# Editing a minibinder against an NlpC/P60 domain

The target is an NlpC/P60 domain-containing protein from an unclassified Ketobacter.

Target sequence: MTLVSLALLLAGCSTPSGYNSTPYVKASSNADQSADSQAVPLTAAAKKDLAYRAGVAQTLYQQYHDWKHVPYRWGGMNRKGVDCSAFVYLTYANKFNVELPRTTQYQAAVGSPLAKHQLRAGDLVFFKTGRKNRHVGMYVESGKFLHVSEQKGVVISDLDNVYWSKHYWMARRVE

Starting binder: MFKPPKNEKDLEKLLKANEKQWEKFIAERMKETGDKENAERILREYEEVQEELREEFEREQRERRRREQ

Nothing here is measured in a lab: every structure and every effect is a computer prediction.

## The two helices

Problem 1. The starting binder is the template. What does F25E, in its first helix, do?

Solution. The modelled interface deteriorates sharply, with no reliable pose. Phe25 rests on the target's Pro113, Leu114 and Ala115, a nonpolar patch that probably cannot accommodate a charge.

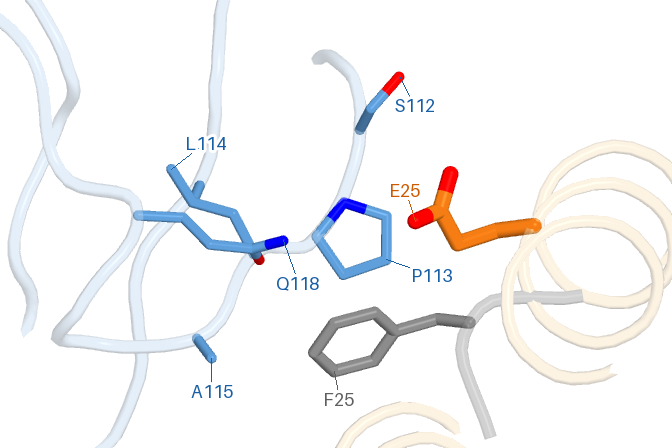
F25E near target Pro113, Leu114 and Ala115, with the old side chain gray, the new orange and target residues blue. In every panel, a dashed line is a polar contact in that particular model; the discussion ignores those that don't recur across predictions.

Problem 2. How does a candidate fare with R29L in helix 1 plus E55R and E60M in helix 2?

Solution. It is predicted to bind much more weakly. Positions 29 and 55 only graze the target in the template, whereas Glu60 hydrogen-bonds to target Tyr106, which methionine merely brushes. That loss may contribute, but no edit is isolated.

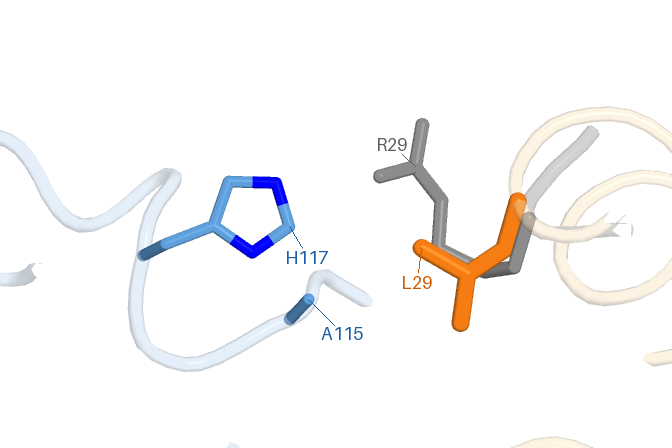
R29L near target Ala115 and His117, with the old binder superimposed.

Problem 3. What follows from E37R, E52Y and E60G, all in helix 2?

Solution. They are expected to reduce affinity greatly. Tyr52 gains packing but forfeits the salt bridge to target Arg134. Gly60 leaves target Tyr106, binder Glu56 loses target Thr103, and position 37 stays clear of the interface. Extra bulk apparently cannot repay the lost polar contacts.

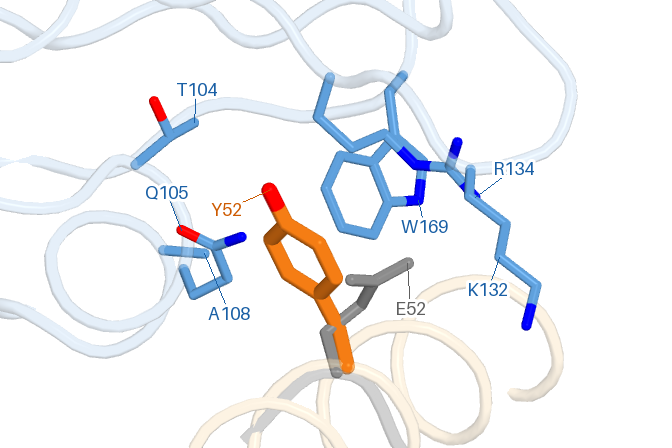
E52Y among target Gln105, Ala108, Arg134 and Trp169.

Problem 4. What about Q21H in helix 1, with E55M and F57L in helix 2?

Solution. The modelled interface deteriorates severely, leaving placement uncertain. Gln21 hydrogen-bonds to the target's Gly111 backbone and Arg172, while the other two positions hardly make contact. A rigid histidine ring may fit poorly, though it is not tested alone.

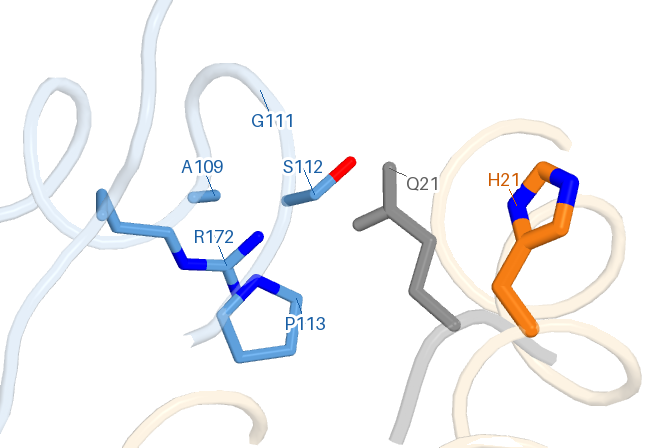
Q21H laid onto the template's pose, near target Gly111 and Arg172.

## The N-terminal loop and its neighbors

Problem 5. How does F2W in the N-terminal loop combine with V49T and E60Q in helix 2?

Solution. Predicted binding is far weaker, and no dependable pose emerges. In the template, Phe2 lies against target Pro101, Tyr106 and Val110, and Val49 against target Trp169. A larger ring or a polar threonine could disturb this packing.

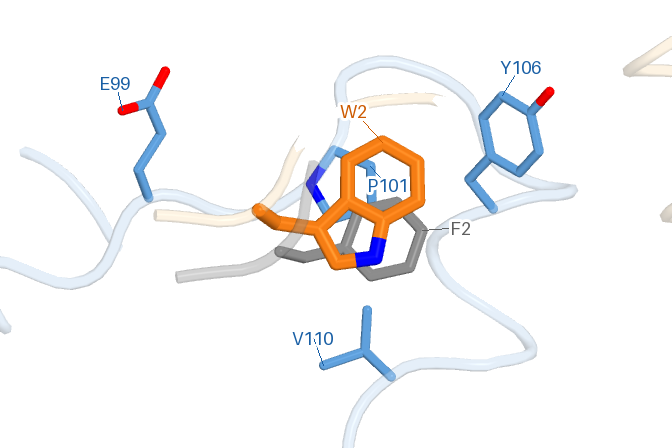
F2W laid onto the template's pose, near target Pro101, Tyr106 and Val110.

Problem 6. What happens with P5F in the loop and R29N in helix 1?

Solution. Expected affinity falls steeply, and the binder cannot be placed reliably. Pro5 packs against target Tyr106, and its ring may also hold the loop in shape, making it a likelier cause than peripheral Arg29.

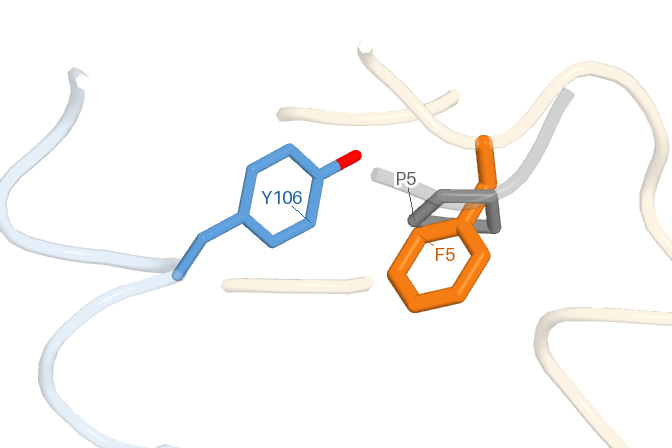
P5F laid onto the template's pose, beside target Tyr106.

Problem 7. How does F2K in the loop fare with E56V and F57L in helix 2?

Solution. The modelled interface deteriorates greatly, without a convincing pose. Lysine replaces the loop's aromatic packing group, and valine cannot make Glu56's hydrogen bond to target Thr103. Either could matter.

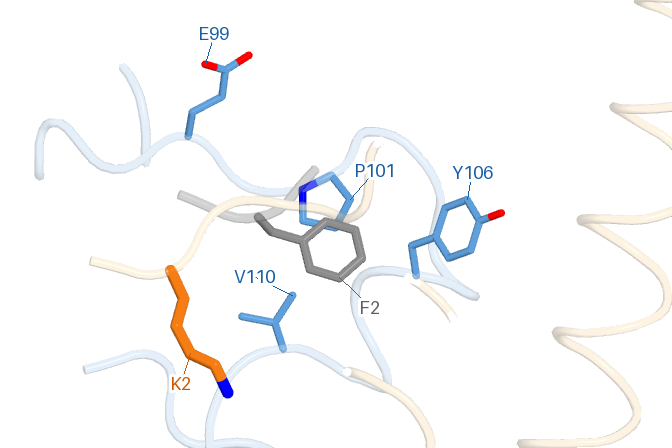
F2K laid onto the template's pose, near target Pro101, Tyr106 and Val110.

Problem 8. What does the loop edit P4E do alone?

Solution. Predicted binding is essentially unchanged, so the template stays. Glu4 keeps proline's contact with target Tyr106 and adds Pro101, suggesting that this position does not need a ring.

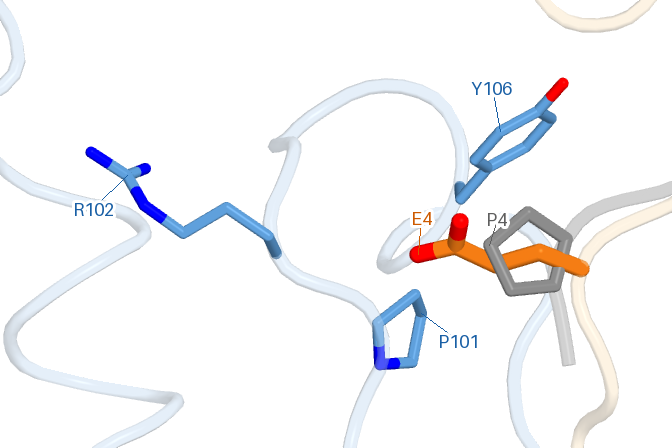
P4E near target Pro101, Arg102 and Tyr106.

Problem 9. What if loop edits M1Q and F2W accompany E60Q?

Solution. The candidate is predicted to bind more weakly. It adopts a different pose: Gln1 moves from target Glu99 to Gln151, while Trp2 lies on target Tyr72, Arg73 and Trp74 and pairs backbones with Glu150. Gln60 has no lasting contact. Tryptophan may suit the original site poorly.

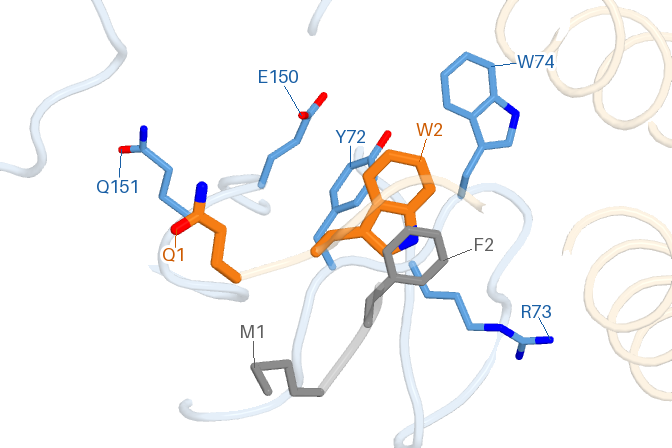
F2W and M1Q near target Trp74, Glu150 and Gln151, with the old binder superimposed.

## Around target Trp169 and the interface edges

Problem 10. What is the effect of E45N in helix 2?

Solution. The modelled interface improves, and this candidate becomes the template. Glu45 only skims target Trp169 and Met170, whereas Asn45 hydrogen-bonds to the Trp169 backbone. A shorter, neutral amide seems to suit that spot.

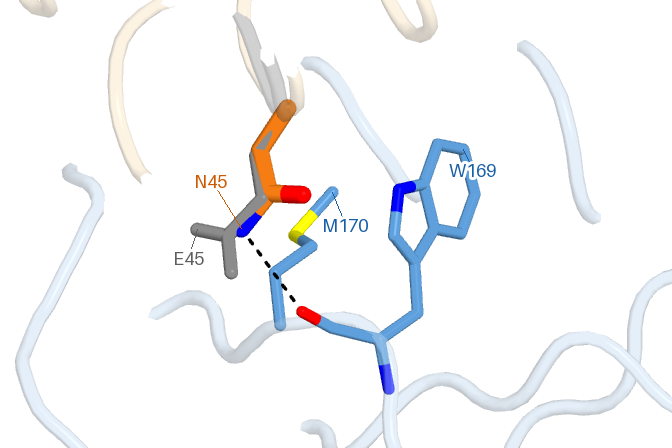
E45N beside target Trp169 and Met170.

Problem 11. How do N18M in helix 1 and E48R and E60Q in helix 2 perform together?

Solution. They are expected to reduce affinity drastically, and the pose becomes unreliable. Methionine gives up Asn18's hydrogen bond to target Arg172. Glu48 forms a salt bridge with target Lys128 and a hydrogen bond to Trp169, so arginine there plausibly turns attraction into repulsion.

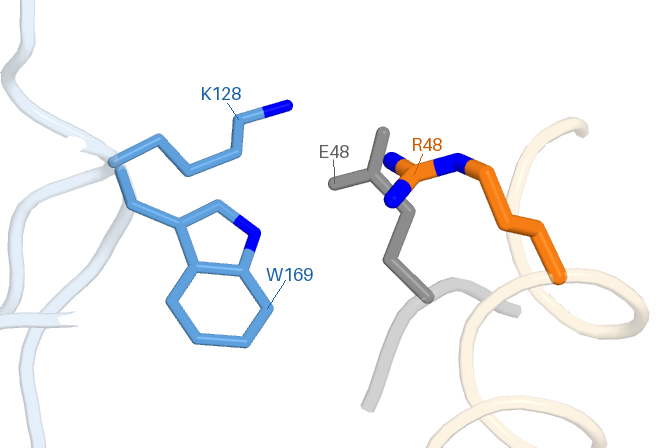
E48R laid onto the template's pose, near target Lys128 and Trp169.

Problem 12. What comes of M1Q at the N-terminus with R29E in helix 1?

Solution. This candidate is predicted to bind more tightly, and both edits join the template. Met1 has no stable contact by this stage, but Gln1 hydrogen-bonds to the backbone of target Glu99. Position 29 still only grazes the target, and binder Leu14 loses target Tyr106. The new bond may help, though credit cannot be divided.

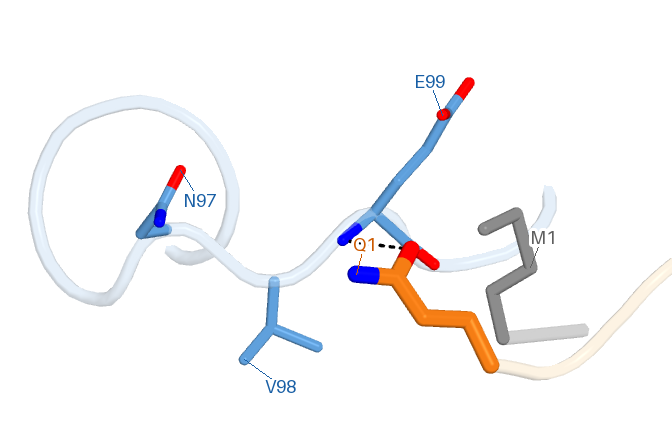
M1Q near target Asn97, Val98 and Glu99.

Problem 13. Does K9A in helix 1 matter?

Solution. The modelled interface holds steady, and the edit is not kept. Neither lysine nor alanine makes a lasting target contact here.

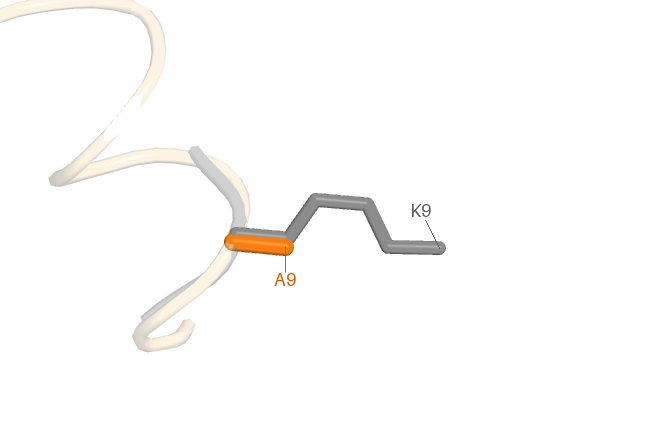
K9A, with no target residue close enough to draw.

## The helical faces along target Tyr106 and Arg172

Problem 14. What does E56D in helix 2 do?

Solution. Predicted binding weakens dramatically. Glu56 hydrogen-bonds to target Thr103 and packs against it, Gln105 and Tyr106. Aspartate retains only Gln105, and binder Glu48 and Glu52 lose some packing too. Since the charge is unchanged, reach appears to be what counts.

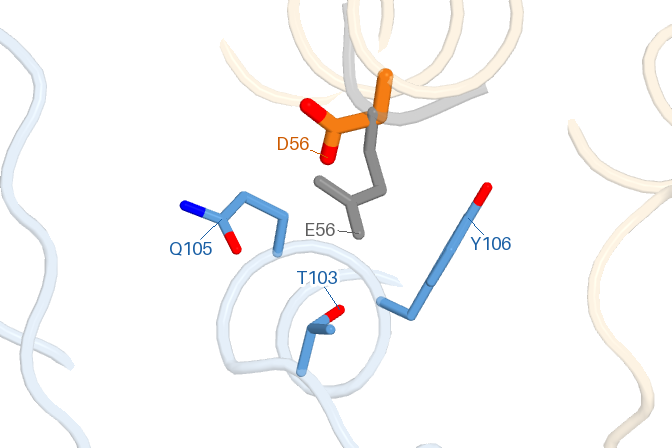
E56D near target Thr103, Gln105 and Tyr106.

Problem 15. How does P5V in the loop fare with E48I and V49T in helix 2?

Solution. The modelled interface deteriorates heavily. Val5 still meets target Tyr106, although binder Pro4 no longer does. Ile48 packs on target Trp169 but loses the hydrogen bond to it and the Lys128 salt bridge, while Thr49 only brushes Trp169. The damage may be shared.

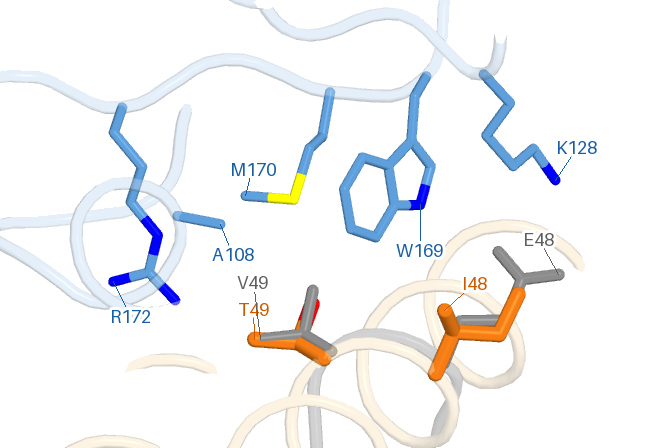
E48I and V49T near target Lys128, Trp169 and Met170.

Problem 16. What results from Q21K in helix 1?

Solution. Expected affinity stays about level, and the template stands. Lys21 keeps the hydrogen bond to the target's Gly111 backbone and packs there instead of on Pro113. It also trades the bond to target Arg172 for a nearby like charge, so that bond seems dispensable.

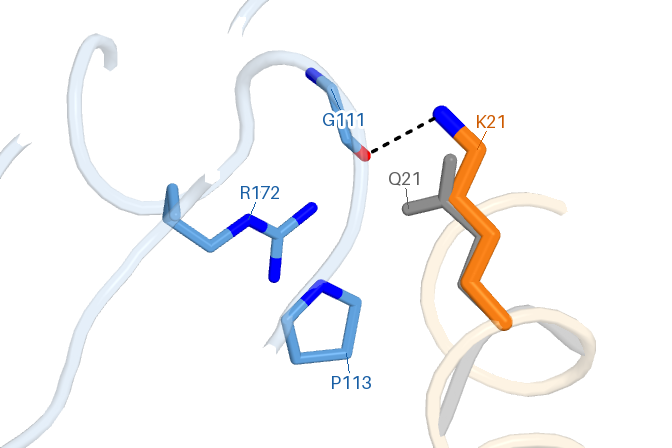
Q21K near target Gly111, Pro113 and Arg172, with the old binder superimposed.

Problem 17. What about N18D and F25V, both in helix 1?

Solution. The pair is expected to reduce affinity. Asp18 gains a salt bridge to target Arg172, while binder Gln21 loses its bond there. Val25 covers target Pro113 and Leu114 but misses Ala115. As with F25E, losing the aromatic ring may be costly.

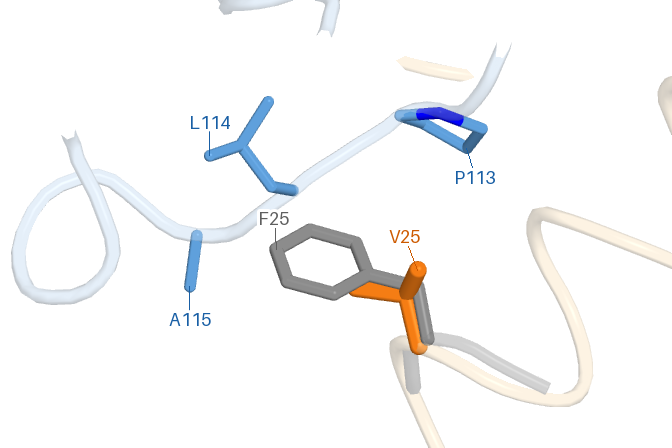
F25V near target Pro113, Leu114 and Ala115, with the old binder superimposed.

Problem 18. How do P4D in the loop, Q21K in helix 1 and E60Q in helix 2 combine?

Solution. The modelled interface improves, and all three edits are kept. Asp4 and Gln60 both pack on target Tyr106, though position 60 loses its hydrogen bond, and Lys21 behaves as it does alone. These contacts do not explain the gain. E60Q also appears in three weaker candidates, whose other edits may be responsible there.

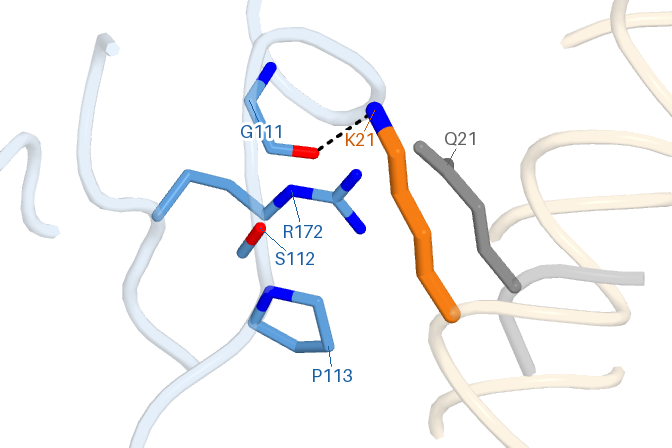
Q21K near target Gly111, Pro113 and Arg172.

## The whole interface

The best design carries M1Q, P4D, Q21K, R29E, E45N and E60Q. It is predicted to bind far more tightly than the starting binder, with a confidently modelled interface.

Final binder: QFKDPKNEKDLEKLLKANEKKWEKFIAEEMKETGDKENAERILRNYEEVQEELREEFERQQRERRRREQ

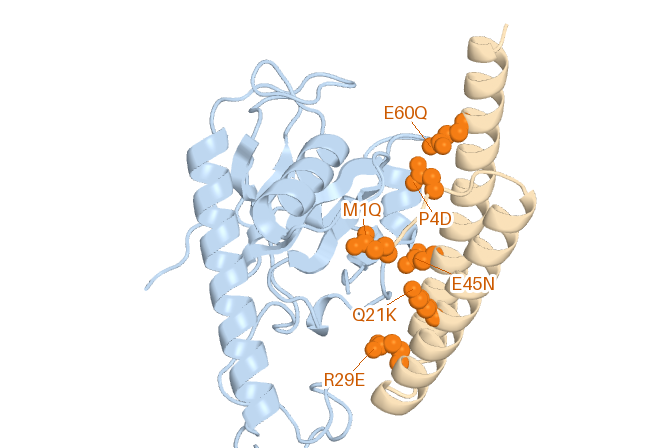
The final complex, with the target pale blue, the binder pale orange and changed side chains as orange spheres.

The predictions favor a binder that surrounds target Tyr106 with Phe2, Pro5 and Leu53, and covers the Pro113 patch with aromatic Trp22 and Phe25. Helix 2 does best with a long glutamate at 56, a short amide at 45 for the target's Trp169 backbone, and nonpolar Val49 against that tryptophan. Binder Glu48 and Glu52 complement target Lys128 and Arg134. In helix 1, Asn18 bonds to target Arg172, and position 21 suits a flexible donor for the target's Gly111 backbone.

The clearest things to avoid are an acid at binder position 25 and a shorter side chain at 56. Combined edits also argue, less directly, against removing either salt bridge or replacing Phe2, Pro5 or Val49. Positions 4 and 9 appear more forgiving.